Nanobody substitutions against a bacterial ubiquitin-like domain

The nanobody covers a surface of its target, a bacterial ubiquitin-like domain-containing protein, where a β-strand lies beside a helix, and it extends onto the N-terminal strand. This surface offers backbone groups for hydrogen bonding, nonpolar side chains for packing, and several charges. Every structure and outcome described here is computed, and none has been measured in the laboratory.

Target sequence: MRVVSVEIEDVTGAKRQRADIPDDIPLKRVLTALVTKMKLPAVSPSGSPLNYQLHHKASGRSLSESDTLSNAGIRDGAVLKIHPVVVAG

Starting nanobody: EVQLVESGGGLVQPGGSLRLSCAASGFISISLLESWVRQAPGKGLEWIGRIFDEEFPRYNPSLQSLVTISRDNSKNTLYLQMNSLRAEDTATYYCARVRAGSSGLAYWGQGTTVTVSS

Residues are numbered sequentially along each chain, without an antibody numbering scheme. In the starting design, the binder's CDR1 loop pairs with the target strand at R18 and D20. CDR2 meets the target helix at R29, V30, A33 and K37, while CDR3 reaches target V3 and S5. Each mutant is made from the current lead, the best design so far, which at first is the starting nanobody. All substitutions are in the binder.

1. The first mutant combines I30T and F56V. I30 packs against target Q17, A19 and K37 and makes backbone hydrogen bonds with target R18 and D20, while F56 rests on target R29. The mutant is predicted to bind more weakly and is set aside. It has no reliably modelled pose, so its contacts are unknown. A smaller, more polar threonine may fill the space between strand and helix poorly, although F56V could also contribute.

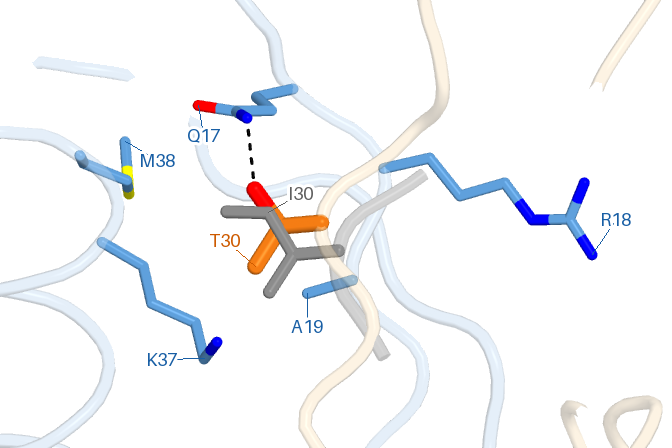
Binder substitution I30T, with the old side chain in gray, the new one in orange, and target Q17, R18, A19, K37 and M38 in blue. Throughout, dashed lines are the polar contacts of just the one model drawn; a bond that most other predictions lack is treated as absent in the text.

2. I30L is paired with L32V. Like I30, L32 spans strand and helix: its backbone bonds to target D20, and its side chain touches target I21, A33 and K37. The pair is predicted to be harmful, and the current lead stands. The binder's placement becomes uncertain. Since both replacements are nonpolar, side-chain shape probably matters at one or both positions.

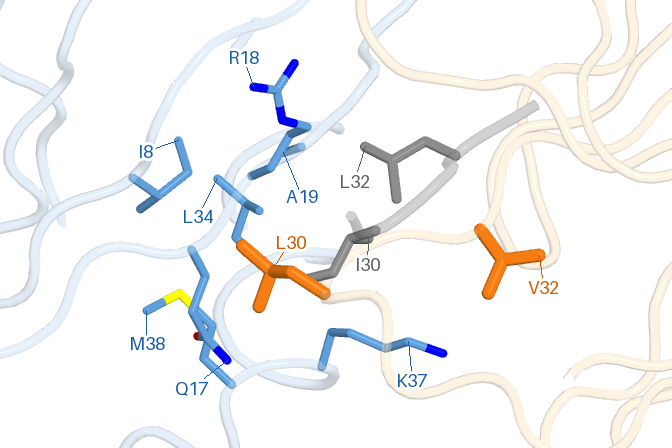
I30L and L32V among target residues including Q17, A19, L34 and K37.

3. L32Y and F56I change the leucine lying against target I21, A33 and K37 and the ring resting on target R29. Weaker binding is predicted, so neither is kept. No dependable pose emerges. Tyrosine may be too bulky for the leucine's site, but its effect cannot be separated from that of F56I.

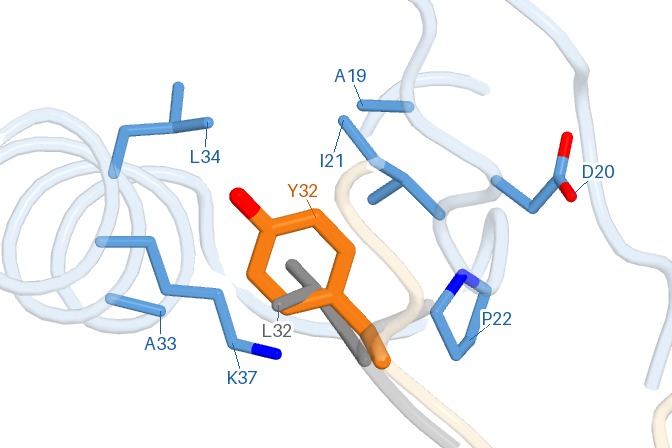
L32Y beside target D20, I21, P22, A33, L34 and K37.

4. S31F and F56D replace a serine that only grazes target D20 and K37 and the phenylalanine against target R29. This mutant is predicted to bind more weakly and is dropped. Aspartate might in principle pair with the arginine, but the complex is too uncertain to show it. Crowding by the new ring in CDR1 and lost packing in CDR2 are both possible causes.

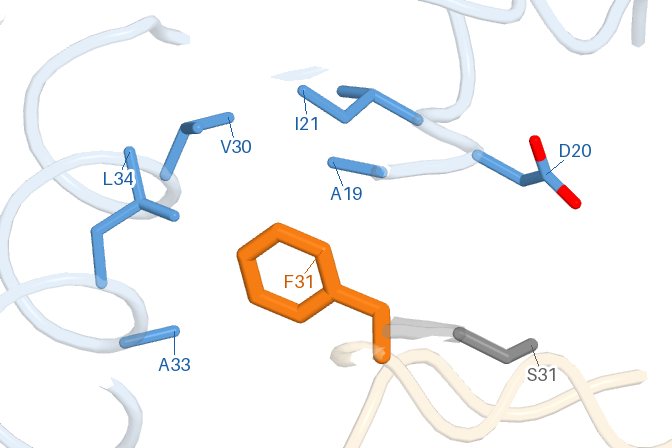
S31F with target A19, D20, I21, V30, A33 and L34.

5. S29M accompanies L32Q. S29 contacts target R18 and hydrogen-bonds to target D20, and L32 lies between the target's strand and helix. The combination is predicted to be very harmful, leaving the current lead in place. Its binding geometry is unresolved. Methionine lacks the serine hydroxyl, and glutamine brings a polar amide to a largely nonpolar site, so either could be costly.

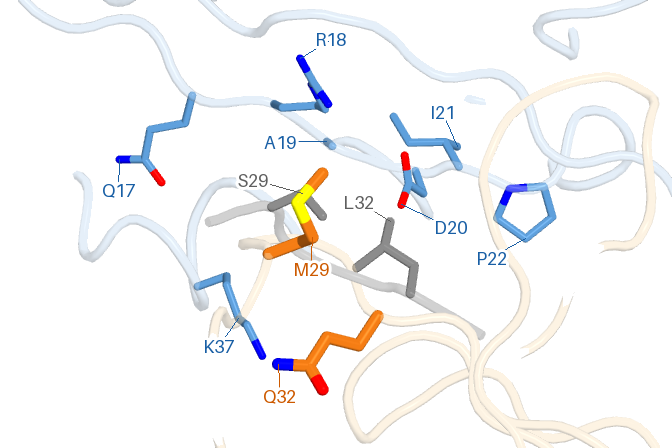
S29M and L32Q along target residues Q17 to P22, with target K37 also drawn.

6. V98Y and S102T alter two CDR3 residues that make no consistent contact with the target. The mutant is predicted to bind much more tightly and becomes the current lead. Y98 packs against target M1 and V3, T102 forms a backbone hydrogen bond with target V3, and binder L32 now reaches target L34. The larger ring plausibly helps fasten CDR3 to the target's N-terminus, though this comparison cannot divide the credit.

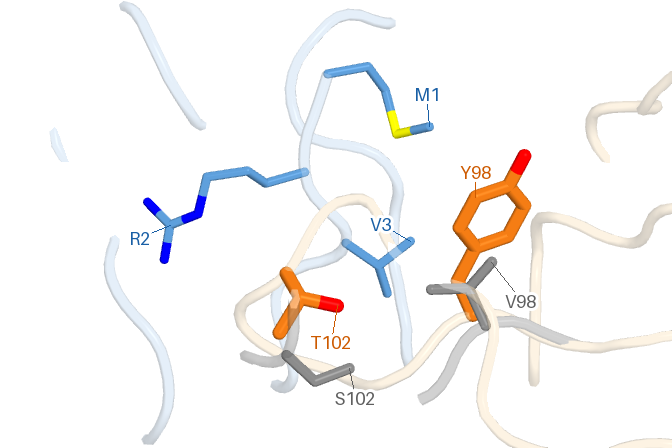
V98Y and S102T next to target M1, R2 and V3.

7. F56T removes the ring against target R29, and T102S restores serine where the backbone bonds to target V3. Together they are predicted to be harmless but offer no gain, so neither is carried forward. T56 loses steady contact, S102 keeps the backbone bond, and binder S29 regains a hydrogen bond to target D20 that the current lead lacks. Unless the effects cancel, the F56 ring and T102 methyl group seem dispensable, which hints that Y98 matters more in mutant 6.

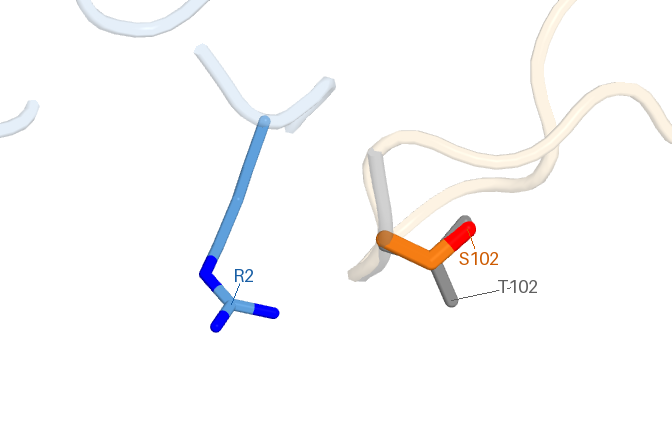
T102S near target R2.

8. F56Y and Y98L change the rings that touch target R29 and target M1 and V3, respectively. Predicted binding is much weaker, and the mutant is discarded. No trustworthy pose is available. Given the apparent tolerance at position 56, the likelier explanation is that leucine cannot stand in for the broad tyrosine ring.

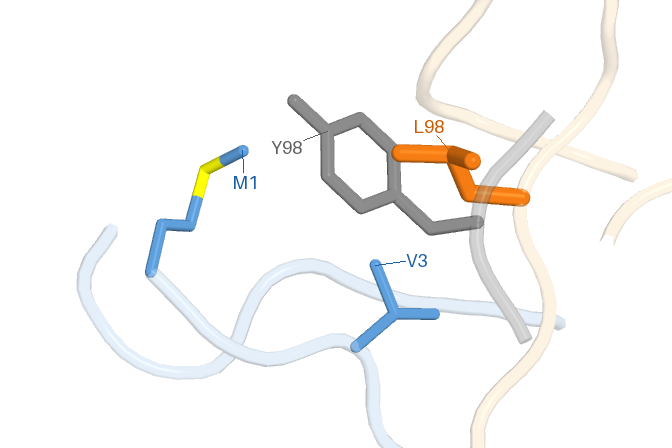
Y98L with target M1 and V3.

9. S29G is combined with G101A. S29 touches target R18, and in the current lead the G101 backbone hydrogen-bonds to target R2, V3 and D76. The pair is predicted to be harmful and is not kept. G29 only brushes target R18, and A101 loses steady contact. The bonds from binder I28 to target Q17 and binder T102 to target V3 also disappear, although binder I30 gains target M38. Alanine may disfavor a loop shape open to glycine, while G29 may loosen CDR1.

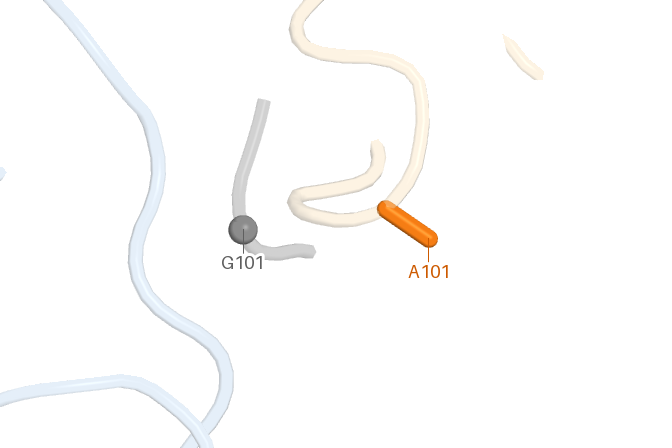
G101A, with the old binder laid onto the new pose.

10. F52L and E55G both fall in CDR2. F52 covers target P22, I25, R29, V30 and A33, and E55 forms a salt bridge with target R29. The mutant is predicted to bind more weakly, so the current lead remains. L52 reaches only target P22 and R29, the salt bridge is gone, and binder G101 loses its bond to target D76. Reduced packing and the missing charge pair could each explain the decline.

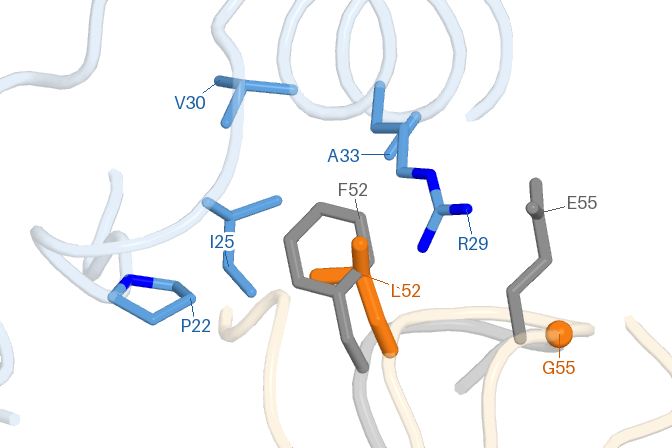
F52L and E55G facing target P22, I25, R29, V30 and A33.

11. I30K replaces the isoleucine against target Q17, A19 and K37, while F52L again replaces the ring on the helix. These substitutions are predicted to be very harmful and are rejected. The binder cannot be placed with confidence. The drop exceeds that of mutant 10, which shares F52L, suggesting that lysine is poorly suited to a packing site beside the positive target K37.

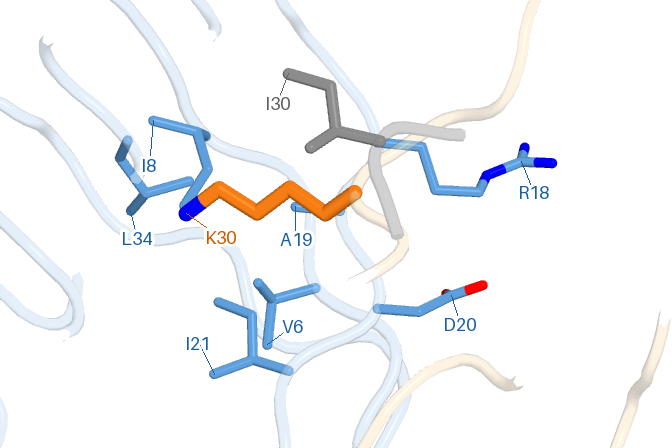
I30K, laid onto the earlier design's pose, among target residues including V6, I8, A19, I21 and L34.

12. D53E comes with Y98P. D53 touches target A33 and forms a salt bridge with target K37, and Y98 lies on target M1 and V3. The mutant is predicted to bind far more weakly and is dropped. E53 keeps its partners and adds packing against target K37, whereas P98 retains only target V3. Binder I30 gains target M38, but binder L32, N73 and T102 lose their links to target L34, K37 and V3, respectively. Proline probably distorts CDR3, and the longer glutamate may disturb its neighbors.

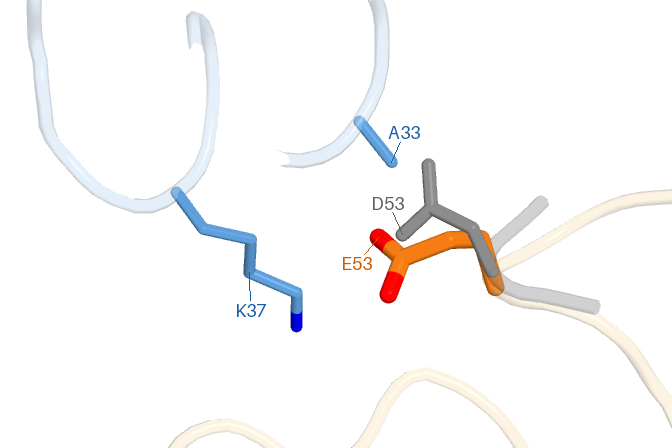
D53E beside target A33 and K37.

13. L32I and Y98E change the leucine touching target I21, A33, L34 and K37 and the tyrosine on target M1 and V3. Much weaker binding is predicted, and the current lead is unchanged. The new contacts cannot be assigned reliably. Isoleucine branches closer to the backbone than leucine and may fit poorly, while charged glutamate seems a poor partner for methionine and valine side chains.

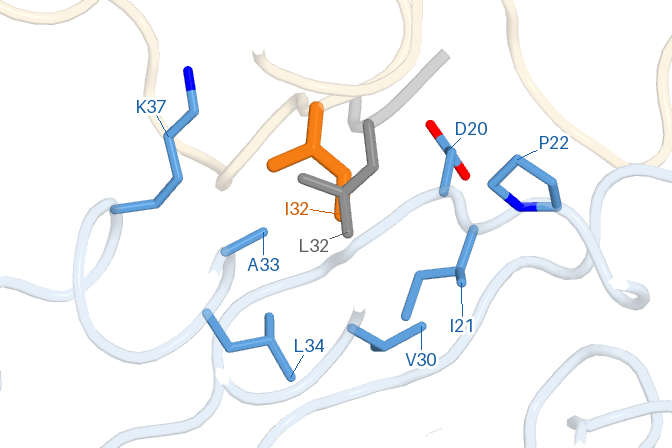
L32I among target D20, I21, P22, V30, A33, L34 and K37.

14. G101S and S103G swap a glycine and a serine in CDR3. G101 bonds through its backbone to target R2, V3 and D76, whereas S103 only skims target M1 and R2. The swap is predicted to be very harmful and is not adopted. Neither new residue holds a contact. Backbone bonds from binder L32 to target D20 and binder T102 to target V3 are lost, though binder I30 gains target M38. Together with mutant 9, this suggests that position 101 needs glycine, although neither mutant isolates it.

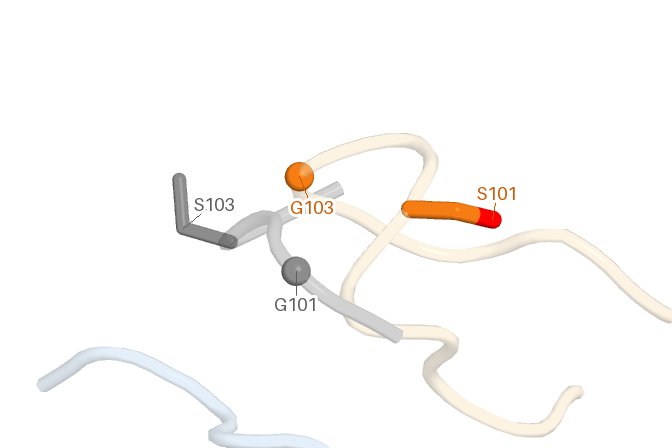
G101S and S103G, with the old binder superimposed on the new pose.

15. E54D alone shortens a CDR2 side chain that has no steady partner on the target. It is predicted to be harmless, with binding about unchanged, and the current lead is retained. D54 likewise makes no lasting contact. Keeping the charge at an unengaged position presumably gives the interface little to respond to.

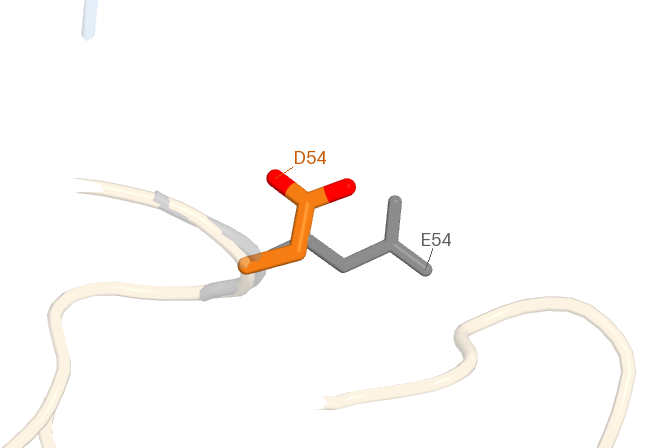
E54D in the binder's CDR2.

16. R50I replaces a CDR2 arginine that packs against target M1. The mutant is predicted to bind much more weakly, so arginine stays. I50 still touches target M1, and binder I30 and L33 gain packing on target M38 and V3, respectively. However, CDR1 loses its backbone bonds to target Q17 and D20, and binder R99 approaches the like-charged target R18. These scattered changes suggest that R50 helps set the orientation of the whole binder.

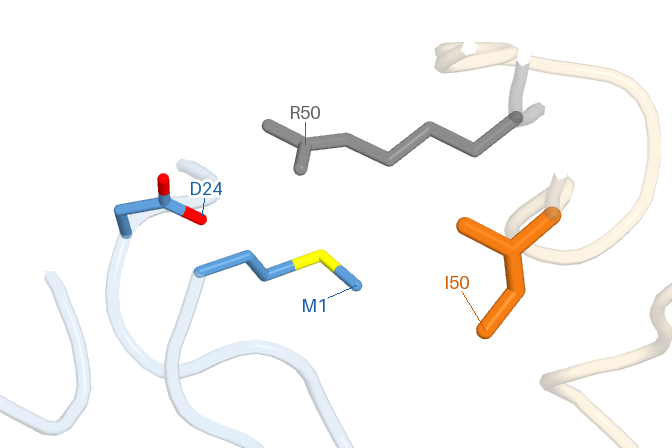
R50I near target M1 and D24.

17. I28T changes a CDR1 residue whose backbone hydrogen-bonds to target Q17. The substitution is predicted to be helpful, and this mutant becomes the current lead. T28 makes the same bond, so the contacts do not explain the gain. A small polar side chain may simply suit a position where isoleucine has no target surface to pack against.

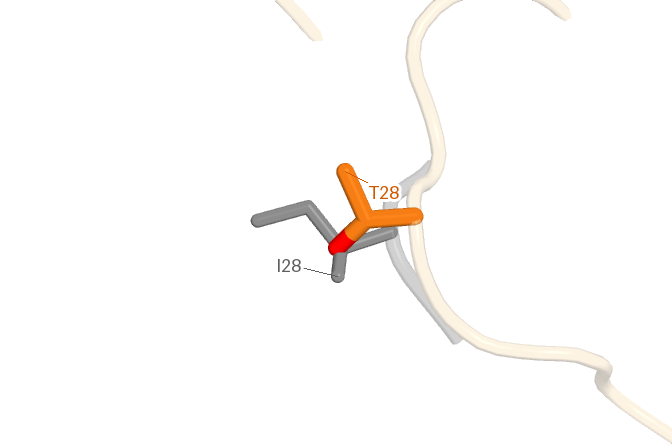
I28T in the binder's CDR1.

18. E54D is now paired with A100P. E54 has no steady target contact, and A100 touches target S5. Tighter binding is predicted, and both substitutions enter the current lead. D54 remains unengaged, P100 keeps the contact with target S5, and binder L33 gains packing on target V3. Because E54D alone is neutral in mutant 15, proline is the probable cause, perhaps by stiffening CDR3 in a shape suited to binding.

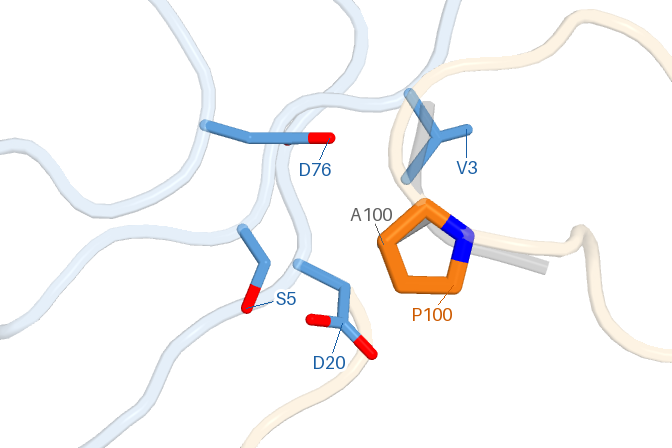
A100P with target V3, S5, D20 and D76.

The best design overall is mutant 18, which carries I28T, E54D, V98Y, A100P and S102T. It is predicted to bind much more tightly than the starting nanobody, and its interface is modelled with confidence.

Final nanobody: EVQLVESGGGLVQPGGSLRLSCAASGFTSISLLESWVRQAPGKGLEWIGRIFDDEFPRYNPSLQSLVTISRDNSKNTLYLQMNSLRAEDTATYYCARYRPGTSGLAYWGQGTTVTVSS

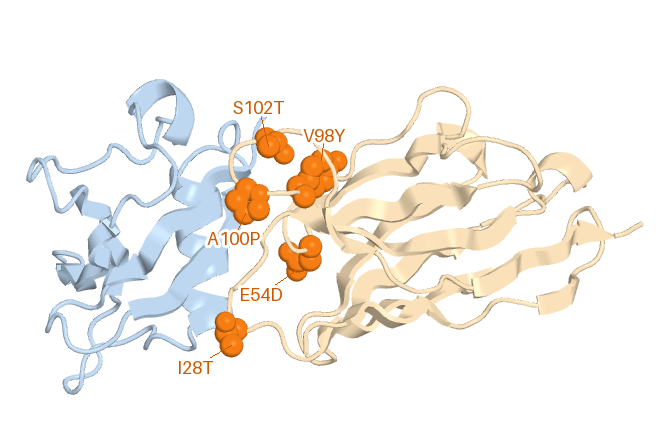
The whole final complex, with the target in pale blue, the binder in pale orange and the side chains that differ from the start as orange spheres.

Against this target, the predictions favor a binder that pairs its backbone with two strands and packs against the helix. In CDR1, I30 and L32 bond to target R18 and D20 and fill the adjoining nonpolar space. Every mutant altering either fares worse, even with similar side chains, although each carries two substitutions. In CDR2, the favored arrangement is a broad aromatic ring at 52, acidic residues at 53 and 55 opposite target K37 and R29, and arginine at 50. Position 54 accepts either acid, and position 56 appears able to do without its ring.

At the target's N-terminus, the predictions favor a CDR3 with tyrosine at 98, proline at 100, glycine at 101 and threonine or serine at 102. Threonine is also preferred to isoleucine at binder position 28, beside target Q17. The changes to avoid are polar or reshaped side chains at binder positions 30 and 32, loss of the rings at 52 and 98, and an added side chain at 101. Extra packing does not appear to compensate for broken backbone hydrogen bonds to target D20 or V3.